An antibody Fv against a sorting domain protein from Ignavibacteriota

The target was a secretion system C-terminal sorting domain-containing protein from Ignavibacteriota, possibly just one domain of the full protein.

Target sequence: MKFYLEQNYPNPFNPSTTIEYKIPDDSFVSLIVYDILGREVKTLVNQQQKPGSYKVLMDGGSLASGTYFYRINYGNKIISRKMLLIK

Starting design: VH: EVQLVQSGAEVKKPGESLKISCKGSGYTSTFYNDGWVRQMPGKGLEWMGVIHLEFSETRYSPSFQGQVTISADKSISTAYLQWSSLKASDTAMYYCARQEFPGYPSPSKRQKHVWGKGTTVTVSS VL: QSVLTQPPSASGTPGQRVTISCSGSSSNIGSNSVYWYQQLPGTAPKLFIYRGKPANSGVPDRFSGSKSGTSASLAISGLRSEDEADYYCAAFDDDIGMRVFGTGTKVTVL

Computed backbone of the complex, before any changes:
């Protein structure tokens, strides 16, 4: 199992989407959503996690339409993707 | 450590084009926002716009929308600021700043902005 | 383009406390974090204060910030000659959709 971050689905989304990722080993994991100006708008995951596949709901109900970035940290490794909220 | 290296000073005439650069040294990631800031002689600081180095997503301040083009080449950790036709009023110092996105595992009360030393642009007839 | 107002100058003698105001609106300081930048003569700006606290380990603890409502303040306690610089507040503005700077304050050490 490799460390992996899926593209959110659906994308574009309104107002909710699912983010899926895979963790190969025990590690502290964070998954944070940012706006295009670098403001942290949501923290979806911030905990120790065991190996496995995970699905997380991203609820954009309080957010404006636009492009957002999500970044997962797994140990010293990062993967990031962009997503589009259209309300 | 990390630093931003900006291209050298420019002396230009009105109507000429120009592209100046801002290259990251020592960076191992592209998940950053690079902003451009103008300082006219004897004046304050103005945000011109920002670009995400990884995704090339841009946002311009309203007074600069349509006046300049901001672009990036993530393969060389570089952002650019570009004019198609310079004016005398473009005479200024231009800084780039690279913003680190806040992260975990611990909440940070610190925000690291790295600034380049600036590029002087002189536009005279 | 600036929507944040600062006094054009402030001064003090070595050892004194100097404060710099930054006046904004509900769309910027009222809703968003405040940044303070120091610009020494002939150099690039440097982020000094973020959310009222030193932004990194190189910033002396004698620098601090606060905000109330739509206004913010930078305080320099124990003023030193090396503090002579221009200081700019900044905040994200929700209506403009971009960060904006204050008008700048020149601090002079007498």
């Amino acid at each position: 199992m490799k460390f992996y971050l899926e593209q959110n689905y659906p994308n574009p989304f309104n107002p909710s989407t699912t983010i899926e990722y895979k963790i190969p080993d025990d590690s502290f994991v964070s998954l944070i959503v940012y706006d295009i100006l670098g403001r942290e708008v949501k923290t979806l995951v911030n905990q120790q996690q065991k190996p496995g596949s995970y699905k997380v709901l991203m609820d954009g109900g309080s957010l404006a339409s636009g492009t957002y970035f999500y970044r997962i940290n797994y140990g010293n490794k990062i993967i990031s993707r962009k997503m589009l909220l259209i309300k | 450590e990390v630093q931003l290296v900006q291209s050298g000073a420019e002396v230009k005439k009105p109507g000429e084009s120009l592209k100046i650069s801002c290259k990251g040294s020592g960076y191992t990631s592209t998940f950053y926002n690079d902003g451009w800031v103008r300082q006219m002689p004897g004046k304050g600081l103005e945000w011109m716009g920002v670009i995400h180095l990884e995704f090339s997503e841009t946002r311009y301040s309203p007074s600069f929308q349509g006046q300049v083009t901001i672009s990036a080449d993530k393969s060389i950790s570089t952002a650019y600021l570009q004019w198609s036709s310079l004016k005398a009023s473009d005479t200024a110092m231009y800084y780039c700043a690279r913003q680190e996105f806040p992260g975990y595992p611990s909440p940070s009360k610190r925000q690291k902005h790295v600034w380049g030393k600036g590029t002087t642009v002189t536009v005279s007839s | 383009q600036s929507v944040l107002t600062q006094p054009p100058s402030a001064s003090g003698t070595p050892g004194q406390r100097v404060t710099i105001s930054c006046s904004g609106s509900s769309s910027n300081i009222g809703s968003n974090s405040v940044y303070w930048y120091q610009q020494l003569p002939g150099t690039a700006p440097k982020l000094f204060i973020y959310r009222g606290k030193p932004a990194n380990s190189g910033v002396p603890d004698r620098f601090s910030g606060s905000k109330s409502g739509t206004s913010a303040s930078l305080a320099i306690s124990g003023l030193r000659s090396e503090d002579e610089a221009d200081y700019y507040c900044a905040a994200f503005d929700d209506d403009i959709g971009m960060r904006v700077f204050g008008t700048g304050t020149k601090v002079t050490v007498l």

The starting design lay across several target strands and a loop running from D35 to E40. On the strands, VH F31 rested against target Y34, F69, R71 and S80. VH H52, F55 and E57 also gathered around target F69, with F55 reaching along S80 to K82 and E57 forming a salt bridge to K82. In CDR-H3, VH F101 touched target Y34 and G38, the backbone of VH P102 hydrogen bonded to target Y34 and R71, and VH Y104 lay against target S30.

Both chains held the loop. VH N33 hydrogen bonded to the backbone of target I36 and L37, while VH R59 leaned on the same two residues. VL F92 covered target L37 and R39, and R39 also made a hydrogen bond with VL N32 and a salt bridge with VL D94.

Residues are numbered sequentially along each chain, not by an antibody scheme, and binder residues are labelled VH or VL. All structures here were generated by a model, and all binding effects were predicted from them rather than measured.

1. Consider VH N33W/E57D/F101P, which improved predicted binding over the starting design. In CDR-H1, the large ring of VH W33 kept the hydrogen bond to the target I36 backbone, gave up the one to L37, and spread over Y34, L37, G38 and F69. In CDR-H2, the shorter VH D57 preserved the salt bridge to target K82 and stayed against F69, touching I36 in place of T67. The compact VH P101 remained on target Y34 and traded G38 for R71. Elsewhere, VH V50 met target L37 and VH Q99 hydrogen bonded to the G38 backbone. A closer fit around the loop may explain the gain, but this mutant could not divide the credit among its replacements. It became the current lead, with all three carried forward.

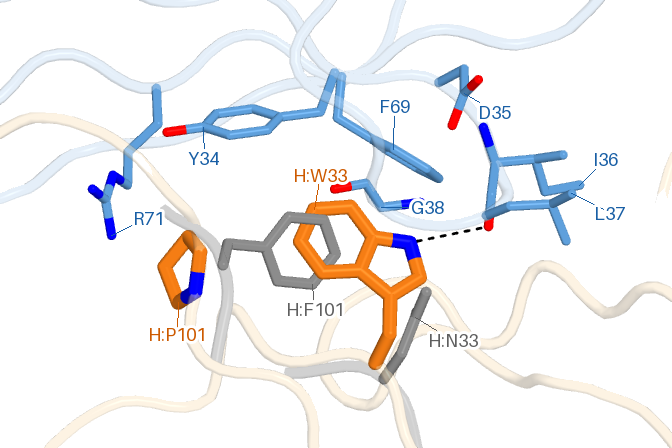
VH N33W and F101P beside target Y34, the D35 to G38 loop, F69 and R71, with old side chains in gray, new ones in orange and target residues in blue. Each close-up shows one of several predicted models, with close polar atoms joined by dashes; some don't hold up in repeat predictions, and the text doesn't count them.

2. Per the model, binding after VH H52Y moved sharply downward from the current lead. The histidine had sat against target F69, among the other CDR-H2 residues gathered there. With tyrosine the Fv adopted a different pose, in which VH Y52 touched target S16 and L57 and hydrogen bonded to T18. The longer ring probably did not fit beside F69, and new contacts on another surface did not make up for leaving the original arrangement. Histidine was kept.

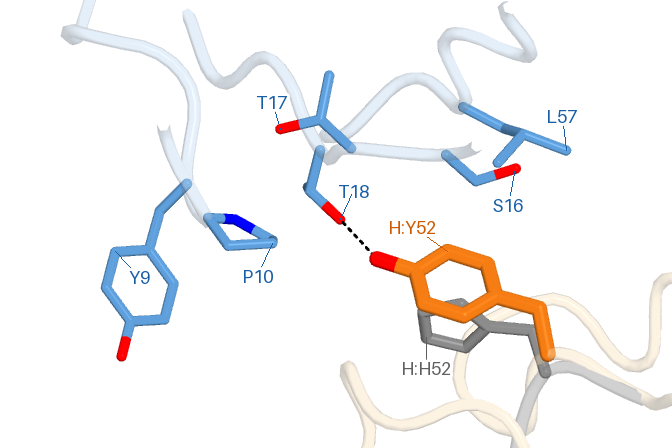
VH H52Y, with the old binder laid onto the new pose, near target Y9, P10, S16, T17, T18 and L57.

3. The VL I96L replacement boosted predicted affinity for the target. Neither isoleucine nor leucine at this CDR-L3 position made a steady contact with the target, so the contacts did not explain the gain. Moving the side-chain branch one carbon away from the backbone may have eased the shape of the loop, but that is conjecture. The mutant became the current lead.

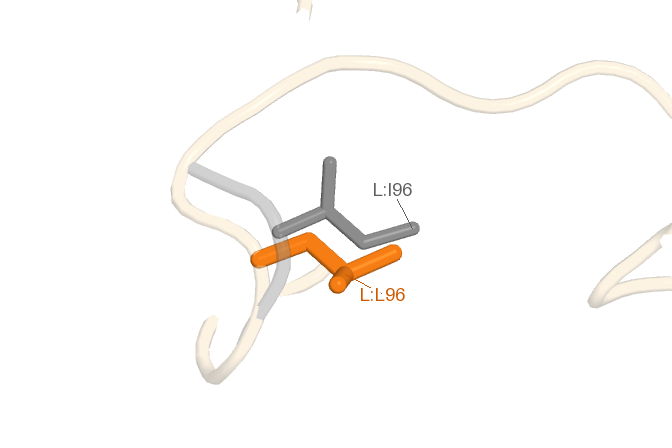
VL I96L, with no target residue close enough to be drawn.

4. Relative to the current lead, VH F31L made the predicted interaction much weaker. The phenylalanine had spanned target Y34, F69, R71 and S80, and without it the model could not place the Fv reliably. A flat aromatic ring suits a patch built from other rings and an arginine. Leucine is also hydrophobic, but it is smaller and branched, and probably could not cover that surface in the same way. Phenylalanine stayed.

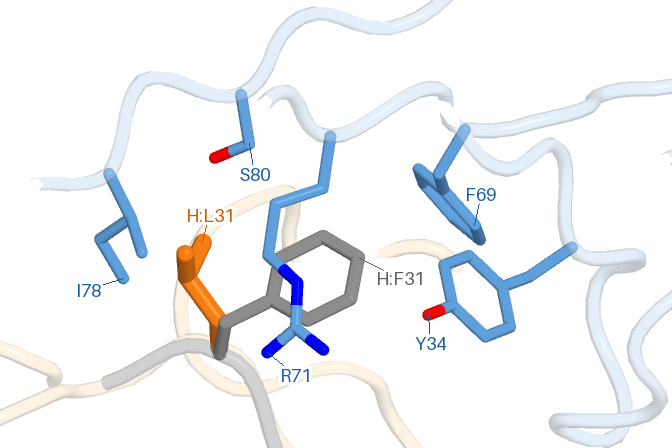
VH F31L laid onto the earlier design's pose, with target Y34, F69, R71, I78 and S80.

5. For VH Y104K, the model expected binding to fall steeply. In the current lead this CDR-H3 tyrosine lay against target N73, whereas the lysine mutant had no dependable docking arrangement. The replacement exchanged a broad ring for a flexible, positively charged chain, near a target face that already carried R71. Lost packing, repulsion or a change in loop shape could each have contributed, and the modest original contact did not by itself account for so large a loss. Tyrosine was retained.

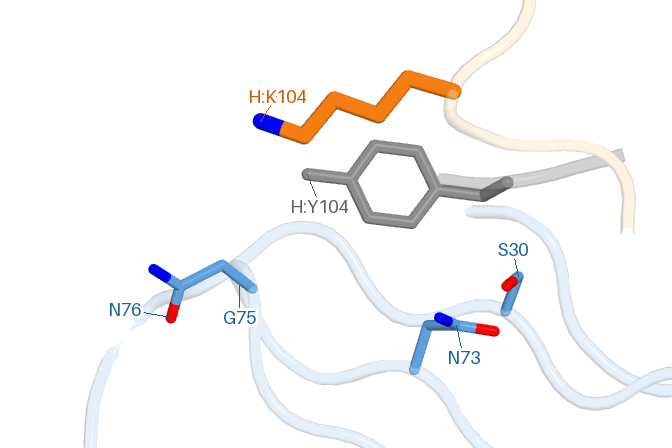
VH Y104K laid onto the earlier design's pose, with target S30, N73, G75 and N76.

6. Consider VH P101H, which greatly worsened predicted binding. The proline had nestled against target Y34 and R71, and the histidine mutant yielded no trustworthy complex. Proline restricts the backbone, and here it directly preceded VH P102, whose backbone had hydrogen bonded to those same target residues in the starting design. Histidine plausibly loosened this stretch while adding bulk where there was little room. The current lead was unchanged.

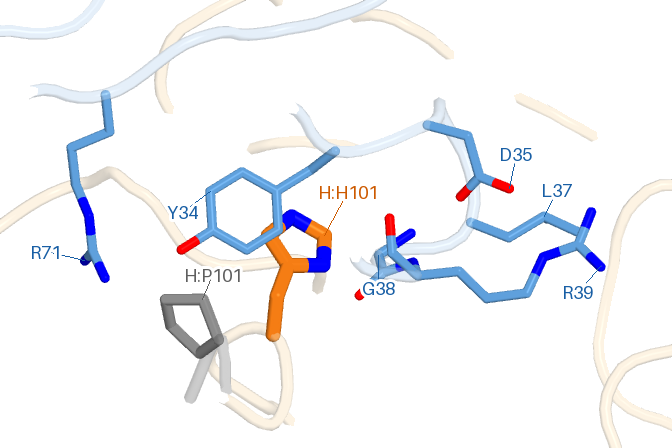
VH P101H laid onto the earlier design's pose, with target Y34, D35, L37, G38, R39 and R71.

7. Per the model, binding after VH P101I also dropped far below that of the current lead. Again the fit of proline against target Y34 and R71 gave way to an uncertain pose. Because isoleucine is nonpolar, the polarity of histidine was unlikely to be the whole problem in the previous mutant. The compact shape or backbone constraint of proline seemed more important, and it stayed.

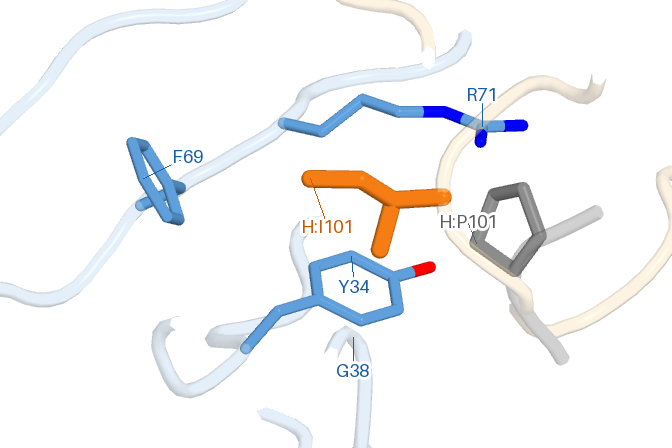
VH P101I with target Y34, G38, F69 and R71.

8. The VH P101F replacement, a return to the starting residue, severely compromised predicted affinity. The model no longer settled on a binding mode, although phenylalanine had rested on target Y34 and G38 in the starting design. The surroundings had changed since then: VH W33 now touched both of those residues, so two large rings may have competed for the same space. This reversion showed that proline mattered in the current lead, where it remained, though not that it would have helped the starting design alone.

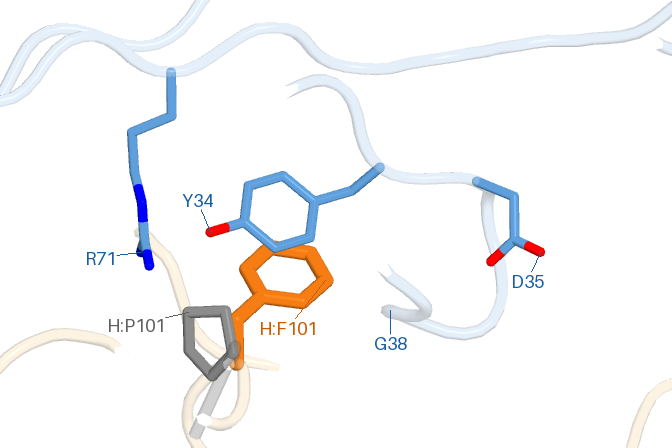
VH P101F with target Y34, D35, G38 and R71.

9. Relative to the current lead, VH F31W made the modelled interaction much weaker. Tryptophan reached the same target residues as phenylalanine, namely Y34, F69, R71 and S80, but the pose shifted and VH F55 lost its contact with target K82. The larger ring seems to have been accommodated at the expense of the neighbouring fit. Together with the leucine mutant, this suggested a site sensitive to both size and shape, so phenylalanine was kept.

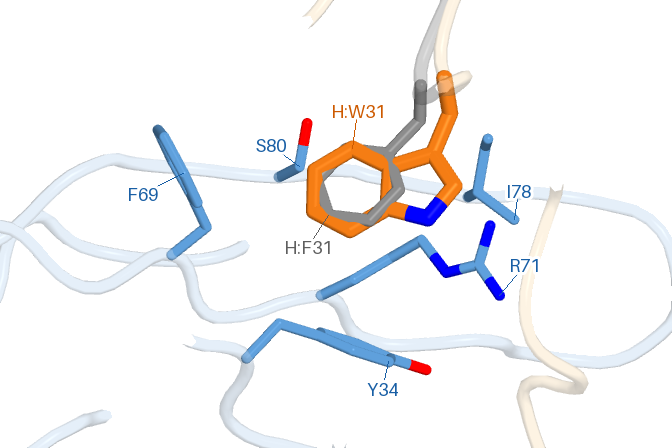
VH F31W with target Y34, F69, R71, I78 and S80.

10. For VL F92Q, the model expected binding to rise. Glutamine maintained the contacts that this CDR-L3 phenylalanine had made with target L37 and R39, and its amide added a hydrogen bond to target D35. An aromatic ring was evidently unnecessary here. Either the new bond or a slimmer side chain against the loop could have supplied the gain. This mutant became the current lead.

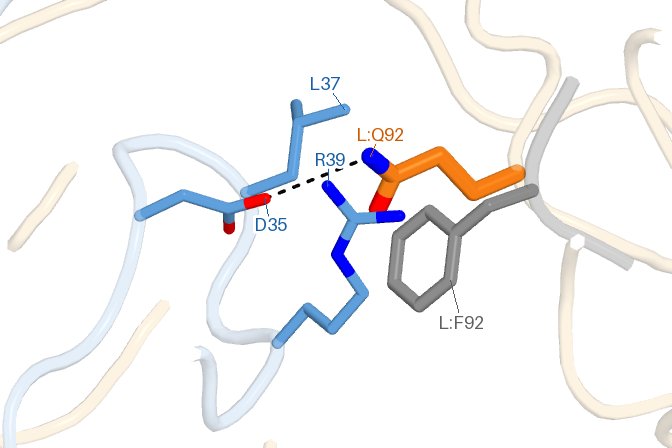
VL F92Q with target D35, L37 and R39.

11. Consider VL Q92I, which improved predicted binding further. Isoleucine gave up the hydrogen bond to target D35 while staying against L37 and R39, so that bond was dispensable. Since both glutamine and isoleucine did better than phenylalanine, reduced bulk offered a common explanation. Isoleucine may also have matched L37 and the hydrocarbon stem of R39 better than an amide did. It was carried forward in the current lead.

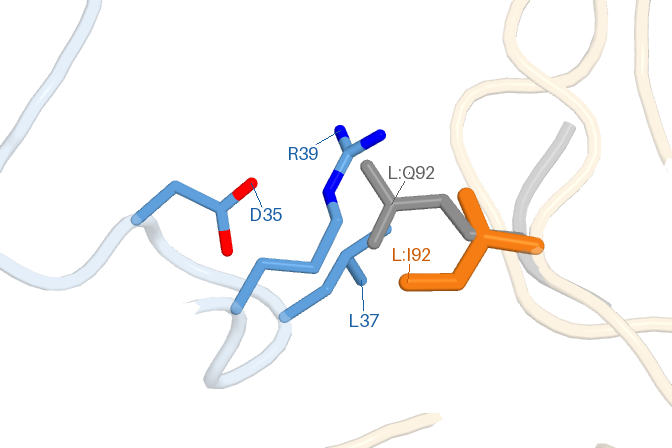
VL Q92I with target D35, L37 and R39.

12. Per the model, binding after VH F55Q moved a long way downward. The phenylalanine had stretched from target F69 across S80, R81 and K82, and the glutamine mutant could not be docked with any certainty. Arginine and lysine have long nonpolar stems that can support a ring, so this patch was more hydrophobic than its charges implied. A narrow, polar side chain probably covered it poorly. Phenylalanine stayed.

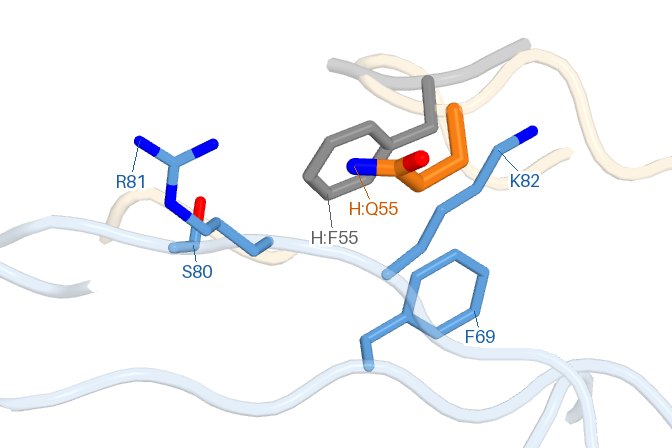
VH F55Q laid onto the earlier design's pose, with target F69, S80, R81 and K82.

13. The VL I92R replacement badly compromised predicted affinity. Isoleucine had fitted against target L37 and R39, while arginine left the pose unresolved. Although target D35 offered a possible acidic partner, the replacement would also have put a long, positively charged side chain beside target R39. Repulsion and excess length were likelier causes than polarity alone, given that neutral glutamine had been accepted. Isoleucine was retained.

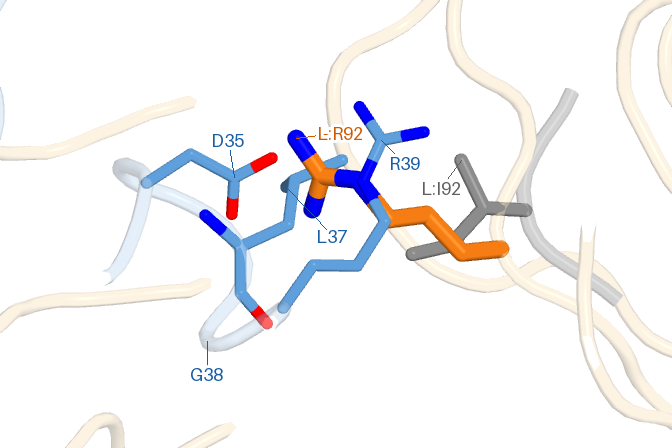
VL I92R laid onto the earlier design's pose, with target D35, L37, G38 and R39.

14. Relative to the current lead, VH W33M made the predicted interaction neither clearly stronger nor weaker. Methionine touched only target I36 and G38, giving up the tryptophan's backbone hydrogen bond and its reach to Y34, L37 and F69. Packing also lapsed between VH D57 and target K82, VH R59 and target L37, and VH P101 and target R71. However, VH W47 came into contact with target L37, which may have partly compensated. With no clear advantage to methionine, tryptophan stayed.

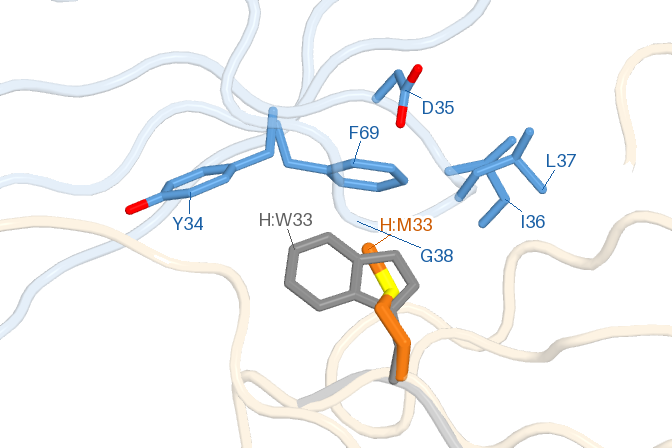
VH W33M with target Y34, D35, I36, L37, G38 and F69.

15. For VH F31D/F55W/R59M, the model expected binding to fall. VH D31 exchanged the broad packing of phenylalanine for a salt bridge to target R71 and a hydrogen bond to S80. VH W55 kept target F69, R81 and K82 but lost S80. VH M59 touched target I36 and L37 just as arginine had, and VL M98 gained a contact with L37. Losing the ring at VH 31 was a plausible cost, though no replacement could be blamed individually. The decline was milder than with leucine or tryptophan alone at that position, perhaps because the new polar bonds or the accompanying replacements offset some of it. None of the three was adopted.

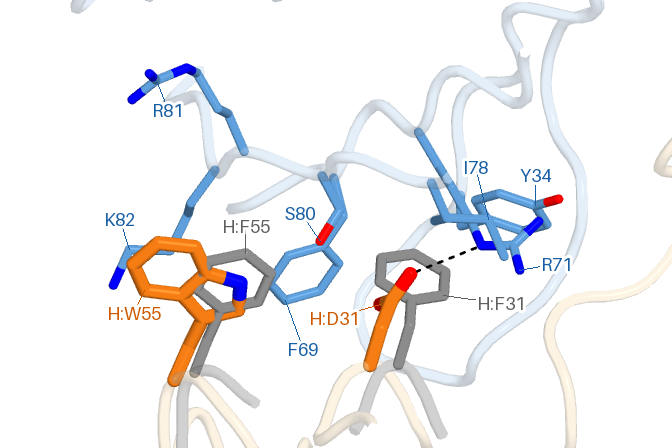
VH F55W and F31D with target Y34, F69, R71, I78, S80, R81 and K82.

16. Consider VH W33S, which left predicted binding about where it was. Serine preserved the hydrogen bond to the target I36 backbone but none of the ring's packing. VH W47 gained target L37 and VH V50 gained I36, while VH R59 lost L37 and VH P101 lost R71. As with methionine, neighbouring residues appeared to take over some of the hold on the loop. Neither the large ring nor, judging by methionine, the hydrogen bond was essential at this position. The current lead kept its tryptophan.

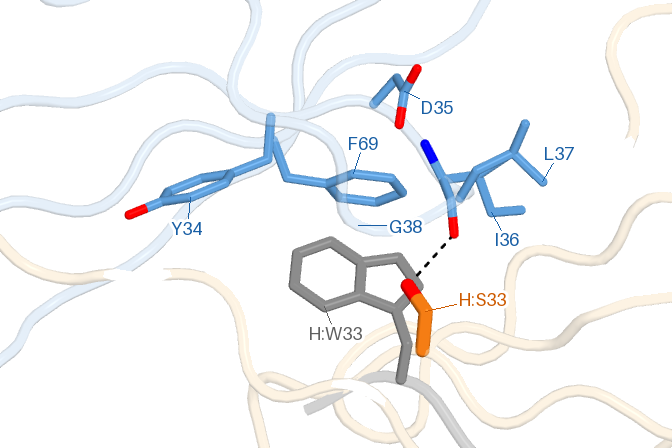
VH W33S with target Y34, D35, I36, L37, G38 and F69.

The best design overall was mutant 11, which carried VH N33W/E57D/F101P and VL F92I/I96L. It was predicted to bind far better than the starting design, and its interface was modelled with confidence. In that complex, VH Y104 lay against target F28 and hydrogen bonded through its backbone to N73, while VL R99 hydrogen bonded to the target L37 backbone.

Final design: VH: EVQLVQSGAEVKKPGESLKISCKGSGYTSTFYWDGWVRQMPGKGLEWMGVIHLEFSDTRYSPSFQGQVTISADKSISTAYLQWSSLKASDTAMYYCARQEPPGYPSPSKRQKHVWGKGTTVTVSS VL: QSVLTQPPSASGTPGQRVTISCSGSSSNIGSNSVYWYQQLPGTAPKLFIYRGKPANSGVPDRFSGSKSGTSASLAISGLRSEDEADYYCAAIDDDLGMRVFGTGTKVTVL

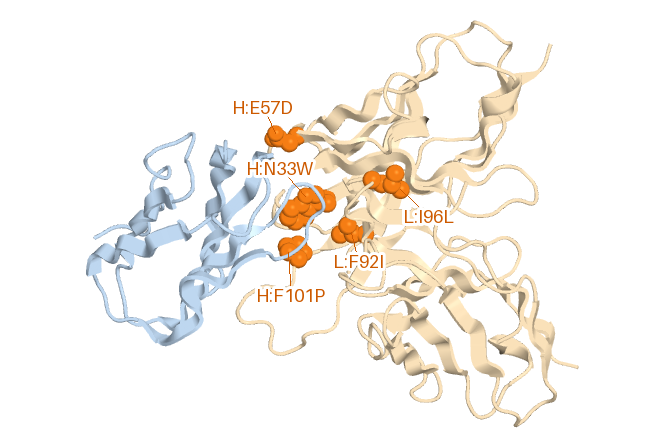
The whole final complex, with the target in pale blue, the binder in pale orange and the side chains that differ from the start as orange spheres.

On the target's strands, the predictions favored closely fitted rings over Y34, F69, R71 and S80 to K82. That meant phenylalanine at VH 31 and VH 55, histidine rather than tyrosine at VH 52, and proline at VH 101, at least alongside VH W33. They also favored tyrosine over lysine at VH 104, near target F28 and N73. On the target's loop, they preferred a medium-sized, uncharged side chain at VL 92 against L37 and R39, with isoleucine the best tried. VH 33 was permissive, accepting tryptophan, methionine or serine, and leucine was preferred at VL 96 without touching the target. Salt bridges from VH D57 to target K82 and from VL D94 to target R39 were part of the best interface, though their worth was never tested separately.

The predictions argued against enlarging the rings at VH 31 or VH 52, trading those at VH 31 or VH 55 for leucine or glutamine respectively, replacing the proline at VH 101, and placing a positive charge at VL 92 or VH 104. Overall, they favored side chains of the right size and shape over those that simply offered more bulk or another polar bond.